# Notebook: a minibinder against a DUF6933 domain-containing protein

The target is a DUF6933 domain-containing protein from Christensenella.

Target sequence: MEFGYTIPLQKHVGKRILEYGTERERLFCWDVHAIRLRGQDATLAVNCKNRYTVVLLGMEREWNALHGVLLRGLRSAFSADGFSDEWAARYFARAGEASVTRTHGRREVAFLNRAWEDVLACDMAAIPDSRDQFPLNRAVNSIPCRCAGHEGTGAALERMREDLAAL

Starting binder sequence: MDEEVKGMSDKDQGSFLLGKLMAKMALKIKKSGGKDEKLKKRFEFIWKAMTEKERELFDKFLKEELQ

A model of the two together, with the target as the first chain:
């Protein structure tokens, strides 16, 4: 699995990322950004294929700790959206070990920025004192959008369900 | 706003805050005279994804705002 860190996120974790992604399956790639959400640091993770969006409150400043936070946050987001444990287990097994890379392209970053706009529009749904933001994620992932891996507009929640089912 | 949900479980906080977000969104749509088509569509799509409890909380908050 590849986590592409934006330049702002690299600055927050205090580490330059020089490695380009090598994973050819965009479903196993996420671009990750540091944002501000209702006066708190937050991490925005957006799937490079279907634009499925996961928000985590509380910015991890340690690079290895952020890896663990991201993996747990994605597993929790899948569970909260009703994706079966079997689908999740298959996804993470095929995704393989996590690595950190540069972001996965201009198109993927453009879709990350649109997900960020939707997150800010729904920021009142953010739960204080919780890392996980399941209602905010559900709201954002229910808004039809474009993505890199599918034609036309559609809800990222439904597209992630379809992509996980096809594994 | 954080005090309003203090002591609730994460699930209950999430439902409360989503209901509140949607009530404020509905009022913003109303203030636009129904002309904010982007916001109306956003409301409709999120609404379809809401639970029954969240929709009930929306009704409660909307009534409180309209009095």
């Amino acid at each position: 699995m590849e986590f592409g860190y934006t330049i702002p996120l690299q600055k927050h974790v205090g580490k330059r990322i020089l490695e380009y992604g090598t994973e050819r399956e965009r479903l196993f790639c996420w671009d990750v950004h540091a944002i501000r959400l209702r006066g708190q640091d937050a991490t925005l993770a957006v799937n490079c294929k279907n634009r499925y969006t996961v928000v985590l409150l509380g910015m991890e400043r340690e690079w290895n700790a952020l890896h663990g936070v991201l993996l747990r946050g994605l597993r929790s987001a899948f569970s909260a959206d009703g994706f079966s444990d079997e689908w999740a287990a298959r996804y993470f097994a095929r995704a393989g070990e996590a690595s950190v890379t540069r972001t996965h392209g201009r198109r993927e970053v453009a879709f990350l920025n649109r997900a960020w706009e939707d997150v800010l529009a729904c920021d009142m749904a953010a739960i204080p004192d919780s890392r996980d933001q399941f209602p905010l994620n559900r709201a954002v992932n229910s808004i039809p959008c474009r993505c890199a891996g599918h034609e036309g507009t559609g809800a990222a929640l439904e597209r992630m369900r379809e992509d996980l089912a096809a594994l | 706003m954080d005090e309003e949900v203090k002591g609730m479980s994460d699930k209950d906080q999430g439902s409360f805050l989503l209901g509140k977000l949607m009530a404020k969104m509905a009022l913003k749509i109303k203030k636009s005279g129904g002309k904010d088509e982007k916001l109306k569509k956003r409301f409709e799509f999120i609404w379809k994804a809401m639970t029954e409890k969240e929709r009930e909380l929306f009704d409660k908050f909307l009534k409180e705002e309209l009095q």

Every structure and every change in binding described here is computed; nothing has been measured.

## 1. Glycine in place of Ile46

The first mutant puts glycine in place of Ile46, in the binder's second helix. In the starting design, which is the first incumbent, the Ile46 side chain lies against the target's Ala139 and Ile143, two greasy neighbours.

Scored glycine in place of Ile46. Verdict: a large predicted loss. The incumbent stays.

The model no longer finds a placement on the target that it trusts, so there are no new contacts to read. A likely reason is that glycine has no side chain to cover Ala139 and Ile143, which leaves a gap where there was a hydrophobic contact.

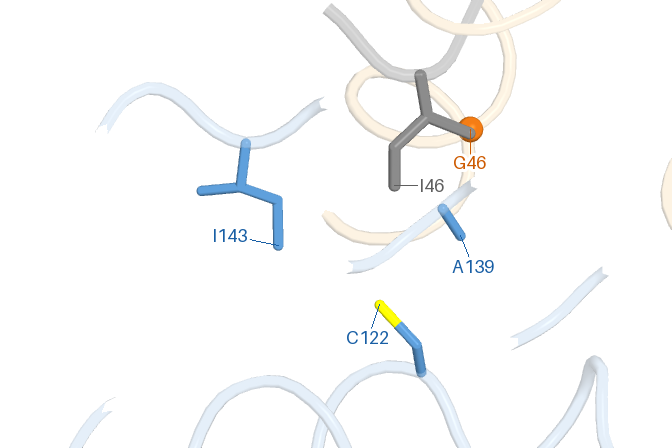
Close-up of glycine in place of Ile46, with the old side chain in gray, the new one in orange and the target's Cys122, Ala139 and Ile143 in blue. In every panel, a dashed line is a polar contact in that particular model; the text follows the consensus of the predictions, so the two can differ.

## 2. Glutamine in place of Lys11

This mutant carries glutamine in place of Lys11, near the start of the binder's first helix. The lysine has no lasting contact with the target. The substitution removes a positive charge but keeps a long, polar side chain.

So here's the deal with the glutamine variant: it is predicted to bind the target better than the incumbent does. It becomes the new incumbent, and Gln11 is carried forward.

Glutamine makes no lasting contact either, so the contacts do not explain the gain. Losing the charge may matter, but nothing here shows how.

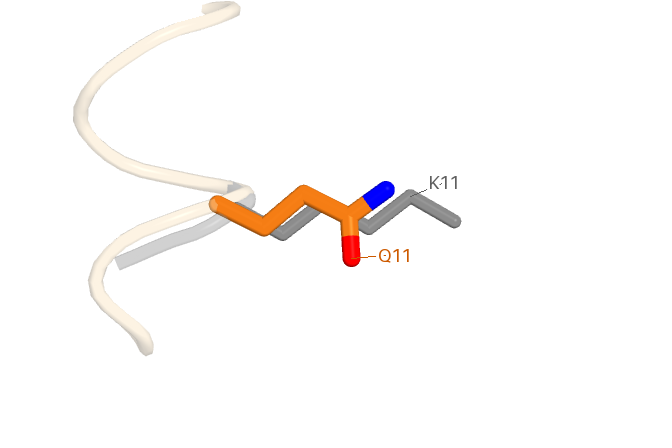
Close-up of glutamine in place of Lys11, with no target residue close enough to be drawn.

## 3. Glutamate in place of Asp10, with arginine in place of Glu54

Two substitutions come together. Asp10, in the first helix, hydrogen-bonds to the target's Ser130; glutamate keeps its negative charge on a longer side chain. Glu54, in the third helix, forms a salt bridge with the target's Arg138; arginine reverses its charge.

Following both substitutions, the target is predicted to be bound far worse than by the incumbent, which is kept.

No reliable pose remains. Arginine facing Arg138 would set two positive charges against each other, a plausible cause, but this mutant cannot separate that from the effect of the longer acid at position 10.

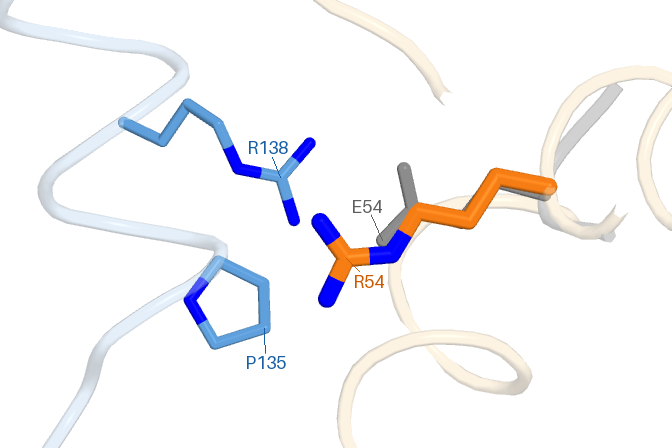
Close-up of arginine in place of Glu54, laid onto the earlier design's pose, with the target's Pro135 and Arg138.

## 4. Tryptophan in place of Leu18 and of Leu21

Both substitutions sit in the first helix. Leu18 rests on the target's Pro135, and Leu21 nestles against Cys122 and Met124. Each leucine gives way to the much larger, aromatic tryptophan.

When both tryptophans are introduced into the incumbent, predicted binding declines sharply. Neither is kept.

The model cannot place this mutant with confidence. Two bulky rings probably ask for more room than the surface offers where the leucines sat, though the pair does not show which one does the harm.

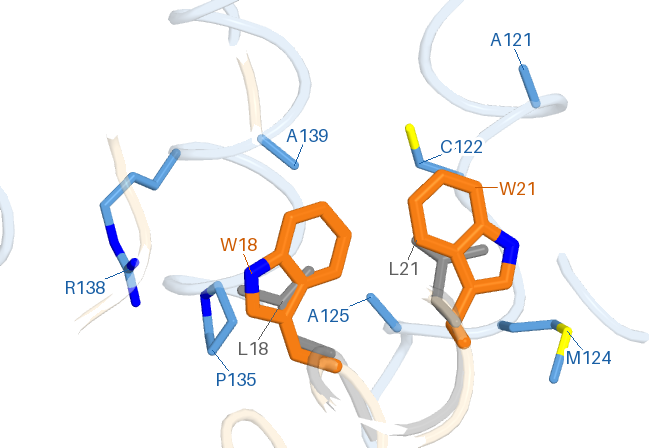
Close-up of tryptophan in place of Leu18 and Leu21, laid onto the earlier design's pose, with target residues including Cys122, Met124, Ala125, Pro135 and Ala139.

## 5. Isoleucine in place of Gln13, with tryptophan in place of Leu21

Tryptophan returns at position 21, now beside isoleucine in place of Gln13. Both are in the first helix. In the incumbent, Gln13 lies against the target's Ile127, and Leu21 against Cys122 and Met124.

Predicted binding to the target after both substitutions: sharply reduced, tentatively. The incumbent stands.

This time there is a pose to read, and it has shifted. Ile13 now meets Phe134, while Trp21 spreads over Met124, Ala125, Pro135 and Ala139. Asp10 trades its hydrogen bond with Ser130 for one with Ser76, and Leu18 loses Pro135. The tryptophan gains contacts, yet the prediction falls; the likely cost is the displacement of neighbours that had fitted well.

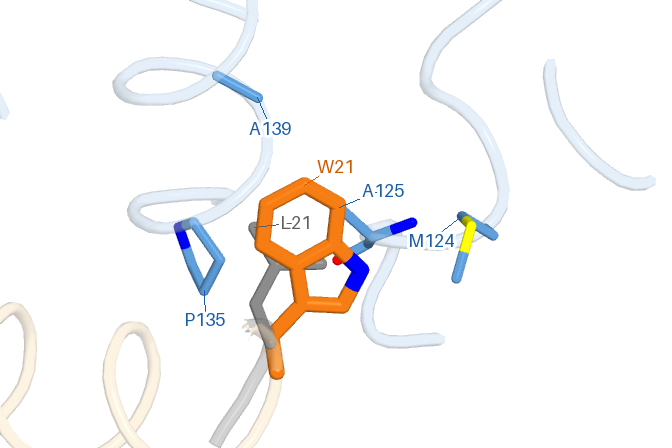
Close-up of tryptophan in place of Leu21, with the old binder laid onto the new pose and the target's Met124, Ala125, Pro135 and Ala139.

## 6. Alanine in place of Met22

Met22 is in the first helix and has no lasting contact with the target. Alanine in its place cuts a long, flexible hydrophobic side chain down to a single methyl group.

In silico, alanine in place of Met22 should lower affinity for the target. The methionine remains.

Alanine does not touch the target either. Around it, Arg42 picks up a contact with Ala121 while Leu18 lets go of Pro135. Met22 may support the binder's own packing, with its loss felt indirectly, but the contacts alone do not settle this.

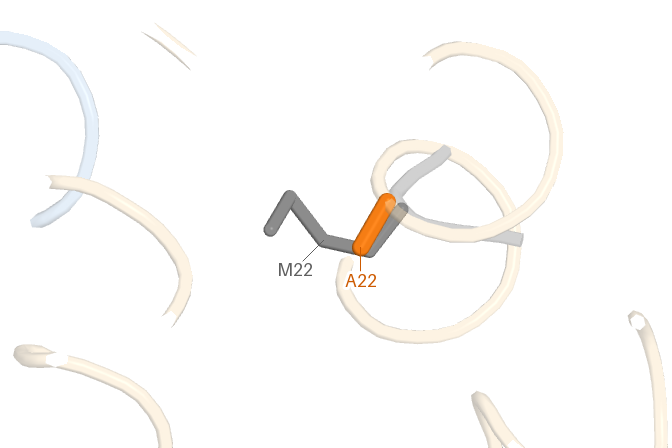
Close-up of alanine in place of Met22, with no target residue close enough to be drawn.

## 7. Threonine in place of Ile46, with aspartate in place of Ala49

Both positions are in the second helix. Ile46 covers the target's Ala139 and Ile143. Ala49 sits against Arg138 and also hydrogen-bonds to it through the binder's backbone. Threonine is smaller and more polar than isoleucine; aspartate brings a negative charge close to Arg138.

Scored the threonine and aspartate pair. Verdict: a large predicted loss. Neither substitution is carried forward.

No dependable pose survives. Threonine offers less greasy surface to Ala139 and Ile143, which fits the result seen with glycine. Any benefit from an acid near Arg138 is not enough to rescue the pair, and its own effect stays unknown.

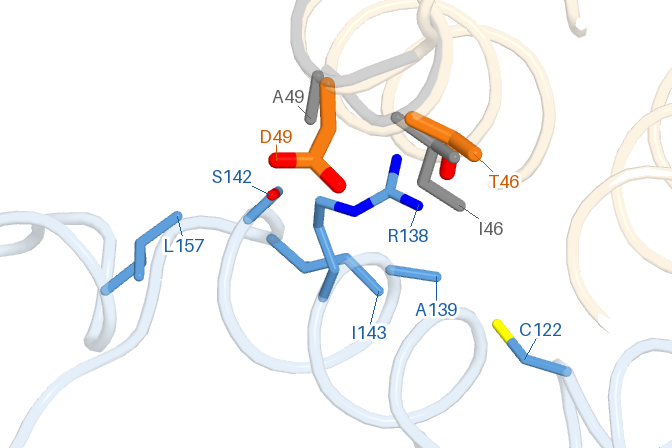
Close-up of aspartate in place of Ala49 and threonine in place of Ile46, laid onto the earlier design's pose, with target residues including Arg138, Ala139 and Ile143.

## 8. Threonine in place of Glu54

Glu54, in the third helix, is tested alone here. It holds a salt bridge with the target's Arg138, and threonine is shorter and uncharged.

So here's the deal with the threonine variant: it is predicted to bind the target far worse. Glu54 stays in the incumbent.

The model loses its confident placement. The simplest inference is that threonine cannot supply the negative charge that pairs with Arg138.

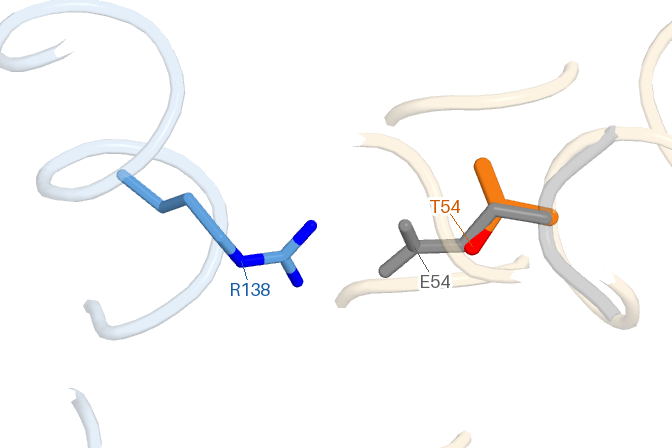
Close-up of threonine in place of Glu54, laid onto the earlier design's pose, with the target's Arg138.

## 9. Methionine in place of Leu17

Leu17, in the first helix, lies against the target's Ala125 and Ile127. Methionine is also hydrophobic, but longer and unbranched.

Following methionine in place of Leu17, the target is predicted to be bound far worse than by the incumbent. The leucine is retained.

With no trustworthy pose, there are no contacts to compare. Both side chains are greasy, so polarity is not the issue; the change in shape may be, but the size of the drop remains largely unexplained.

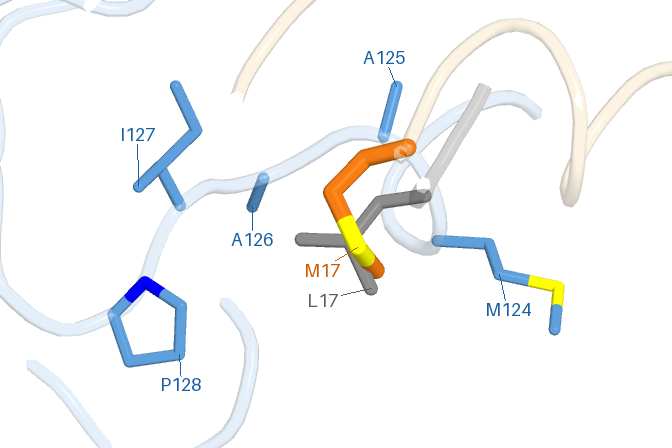
Close-up of methionine in place of Leu17, with target residues including Met124, Ala125 and Ile127.

## 10. Asparagine in place of Ser15

Ser15 is a small residue in the first helix, making only slight contact with the target's Pro135. Asparagine is also polar and uncharged, but larger.

When asparagine is introduced into the incumbent at this position, predicted binding declines sharply. The serine stays.

The mutant has no pose the model trusts. Since both residues are polar, the extra size is the likelier problem, perhaps through crowding near Pro135.

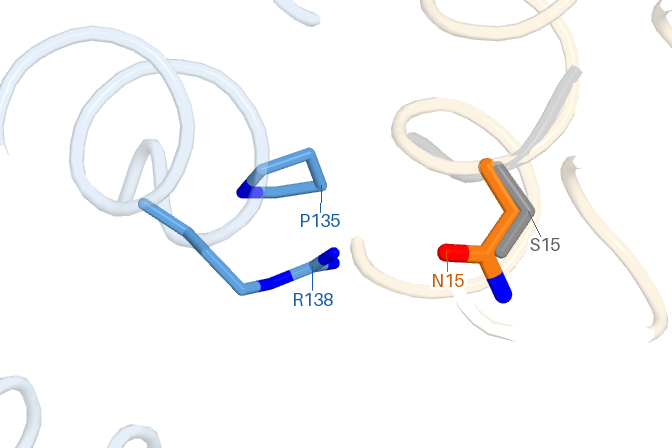
Close-up of asparagine in place of Ser15, laid onto the earlier design's pose, with the target's Pro135 and Arg138.

## 11. Glycine in place of Ala49, with phenylalanine in place of Met50

Ala49, near the end of the second helix, touches the target's Arg138 and hydrogen-bonds to it through the binder's backbone. Met50, in the loop that follows, has only a slight contact with the same arginine. Glycine removes a methyl group; phenylalanine adds an aromatic ring.

Predicted binding to the target after both substitutions: reduced, tentatively. The incumbent is unchanged.

Gly49 keeps just a faint contact with Arg138, and Phe50 finds no lasting one. Arg42 gains Ala121, but Asp10 loses its hydrogen bond to Ser130. Weaker contact with Arg138 is a reasonable explanation, with the blame unassigned between the two.

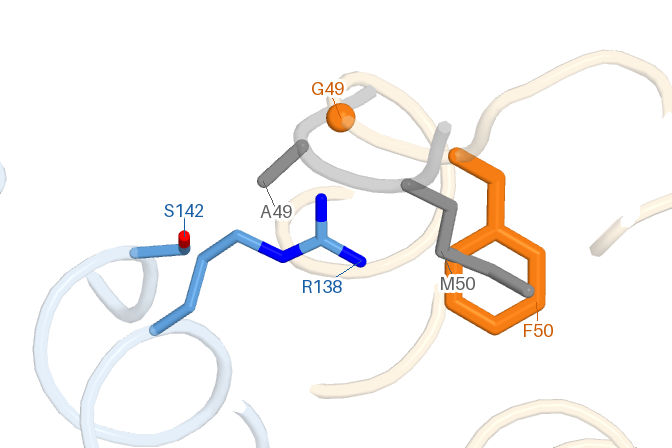
Close-up of glycine in place of Ala49 and phenylalanine in place of Met50, with the target's Arg138 and Ser142.

## 12. Glutamate in place of Arg42

Arg42, in the second helix, forms a salt bridge with the target's Asp118 and lies along Ile143. Glutamate reverses the charge.

In silico, glutamate in place of Arg42 should greatly lower affinity for the target. The arginine is kept.

Glu42 still rests on Ile143, but the salt bridge is gone. A negative side chain near Asp118 would be expected to repel it, which suits the result well.

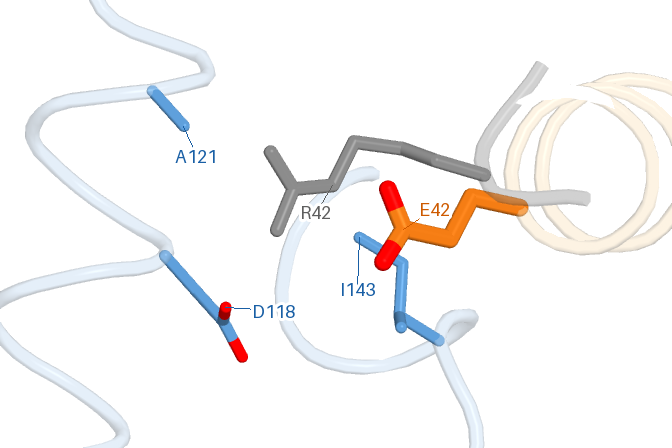
Close-up of glutamate in place of Arg42, with the target's Asp118, Ala121 and Ile143.

## 13. Glutamine in place of Ile46

Position 46 in the second helix comes up again, this time alone. Ile46 sits on the target's Ala139 and Ile143. Glutamine has length to spare, but its end is polar.

Scored glutamine in place of Ile46. Verdict: a large predicted loss. Ile46 remains.

Confidence in the pose disappears. Here the side chain is not short, so the likely fault is placing a polar group against hydrophobic neighbours.

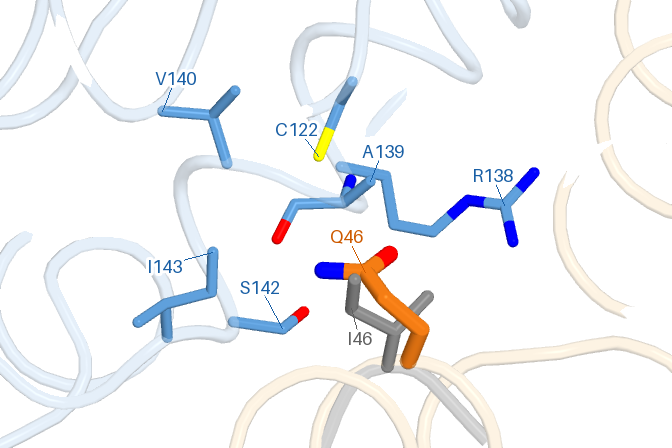
Close-up of glutamine in place of Ile46, laid onto the earlier design's pose, with target residues including Cys122, Ala139 and Ile143.

## 14. Aspartate in place of Met1

Met1 begins the binder, in a loop, and lies against the target's Asp129. Aspartate swaps its hydrophobic side chain for a short, negatively charged one.

So here's the deal with the aspartate variant: it is predicted to bind the target worse. The methionine stays.

Asp1 leaves Asp129 and makes only a slight contact with the target's Arg38. Repulsion between two negative charges probably drives it away from Asp129.

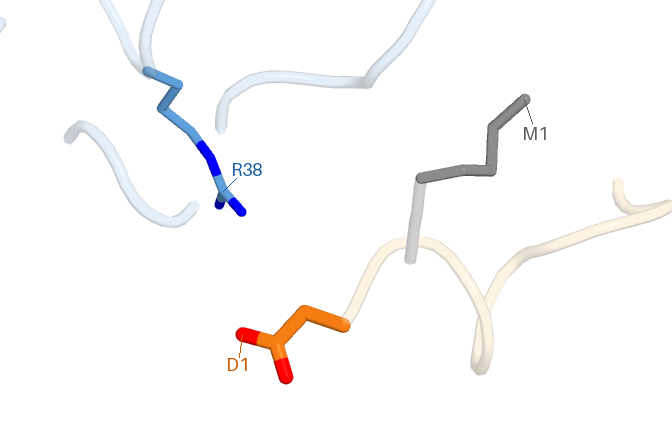
Close-up of aspartate in place of Met1, with the old binder laid onto the new pose and the target's Arg38.

## 15. Tyrosine in place of Leu18

Leu18, in the first helix, rests on the target's Pro135. Tyrosine is larger and aromatic, with a polar hydroxyl at its tip.

Following tyrosine in place of Leu18, the target is predicted to be bound far worse than by the incumbent, which holds its place.

The model gives no pose worth reading. Tyrosine's greater size is a likely cause, since it must fit where a compact leucine sat.

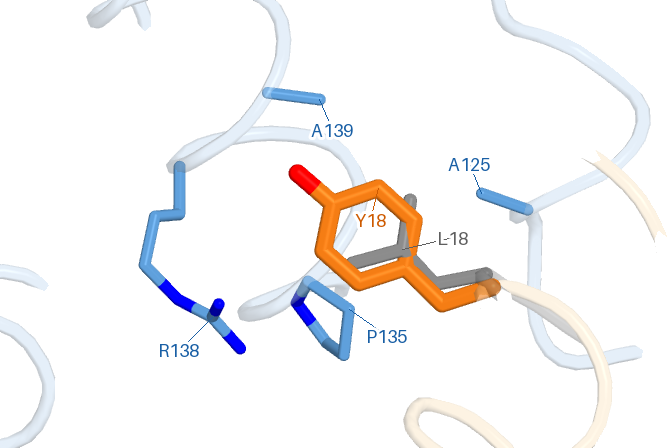
Close-up of tyrosine in place of Leu18, laid onto the earlier design's pose, with the target's Ala125, Pro135, Arg138 and Ala139.

## 16. Tyrosine in place of Leu18 and of Phe45

The same tyrosine at position 18 is now joined by tyrosine in place of Phe45. Leu18 meets the target's Pro135 from the first helix; Phe45 meets Pro144 from the second. At position 45 the ring is kept and a hydroxyl added.

When both tyrosines are introduced into the incumbent, predicted binding declines sharply. Neither is adopted.

Again no confident placement emerges. Tyr18 alone already gives a large predicted loss, so this mutant says little about Tyr45.

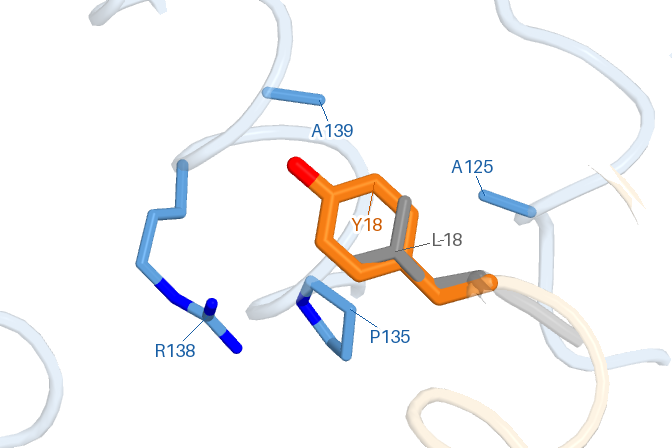
Close-up of tyrosine in place of Leu18, laid onto the earlier design's pose, with the target's Ala125, Pro135, Arg138 and Ala139.

## 17. Asparagine in place of Asp10, with methionine in place of Gly14

Both substitutions are in the first helix. Asp10 hydrogen-bonds to the target's Ser130; asparagine is similar in size but uncharged. Gly14 has only slight contact with Ile127 and Pro135; methionine gives it a long hydrophobic side chain.

Predicted binding to the target after both substitutions: greatly improved, tentatively. This mutant becomes the incumbent, carrying Asn10 and Met14 along with Gln11.

The pose shifts. Asn10 now lies against Ser76, Ser79, Ala80 and Phe134, and Met14 reaches Ala80, Phe134 and Arg138. Gln11 gains Gly82, Gln13 swaps Ile127 for Phe134, and Leu17 swaps Ala125 for Pro135, while Leu21 loses Cys122. The added hydrophobic surface of Met14 probably helps, but the two substitutions are not tested apart.

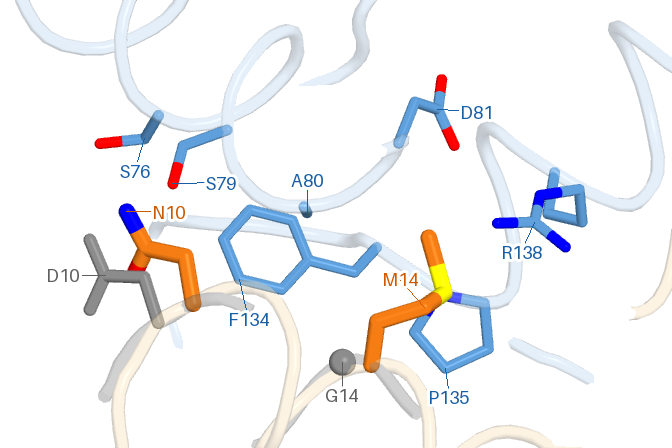
Close-up of asparagine in place of Asp10 and methionine in place of Gly14, with the old binder laid onto the new pose and target residues including Ser76, Ala80, Phe134 and Arg138.

## 18. Isoleucine in place of Leu21

In the new incumbent, Leu21 of the first helix lies against the target's Ala125. Isoleucine has the same number of carbons, branched differently.

In silico, isoleucine in place of Leu21 should not noticeably alter affinity for the target. The incumbent keeps its leucine.

Ile21 holds Ala125 and adds Pro135. Gln11 gains Ala80, while Asn10 gives up Ser76. Similar size and greasiness likely account for the even result.

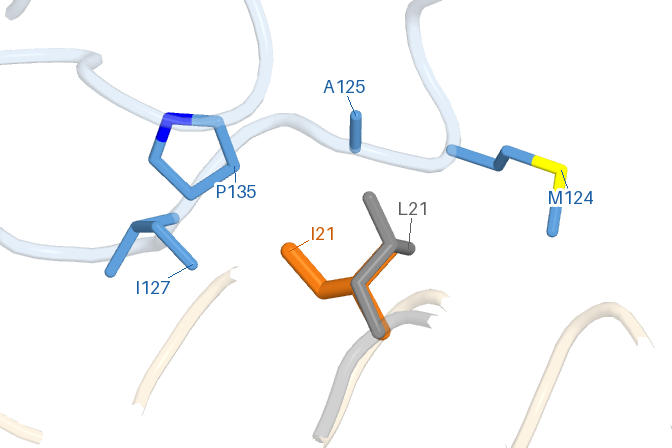
Close-up of isoleucine in place of Leu21, with the target's Met124, Ala125, Ile127 and Pro135.

## 19. Tryptophan in place of Phe45

Phe45, in the second helix, now covers the target's Ser142, Ile143 and Pro144. Tryptophan is a larger aromatic.

Scored tryptophan in place of Phe45. Verdict: neutral, as predicted binding stays about the same. Phe45 is retained.

Trp45 touches the same three residues, and Leu39 loses its contact with Met124. Either aromatic ring seems able to cover this patch, and the extra size brings no clear benefit.

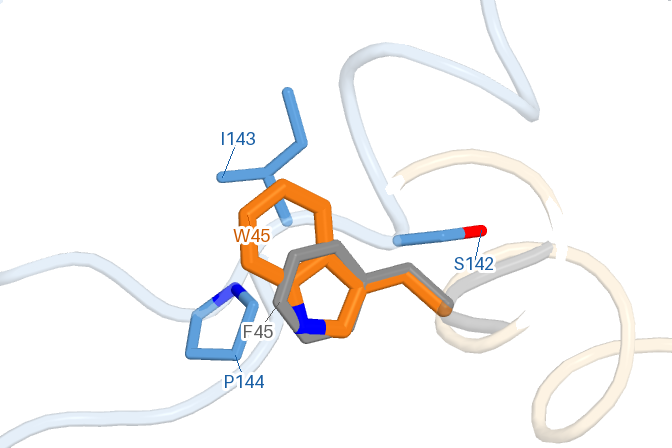
Close-up of tryptophan in place of Phe45, with the target's Ser142, Ile143 and Pro144.

## The best design

The overall best is the mutant with Asn10, Gln11 and Met14. It is predicted to bind far better than the starting design, in a pose the model holds with confidence.

Final binder sequence: MDEEVKGMSNQDQMSFLLGKLMAKMALKIKKSGGKDEKLKKRFEFIWKAMTEKERELFDKFLKEELQ

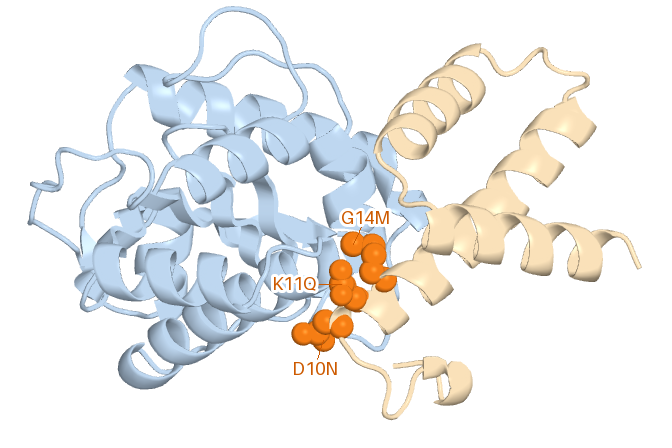
The whole final complex, with the target in pale blue, the binder in pale orange and the side chains that differ from the start as orange spheres.

## What this target wants from a binder

The predictions favor a first helix that is mostly hydrophobic where it meets the target, with side chains of the right size. Leu17 and Leu18 are best left alone: methionine at 17 and tyrosine at 18 each bring a large predicted loss. Position 21 accepts leucine or isoleucine, while tryptophan there appears only in losing pairs. Asparagine at 10 and methionine at 14 are favored together, near Ala80 and Phe134; their separate shares are unknown. Glutamine at 11 is favored over lysine, for reasons the contacts leave open. Ser15 and Met22 also merit keeping, despite touching the target little or not at all.

On the second helix, position 46 calls for a bulky hydrophobic side chain against Ala139; glycine and glutamine fail there alone, and threonine fails in a pair. Position 45 suits phenylalanine or tryptophan. Position 42 favors arginine over glutamate: it pairs with Asp118 in the earlier pose and lies on Cys122 and Ile143 in the final one. Ala49 hydrogen-bonds to Arg138 through the backbone, and both pairs that alter it lose.

On the third helix, Glu54 supplies the negative charge that Arg138 appears to need. At the binder's start, an acid at position 1, near Asp129, is best avoided.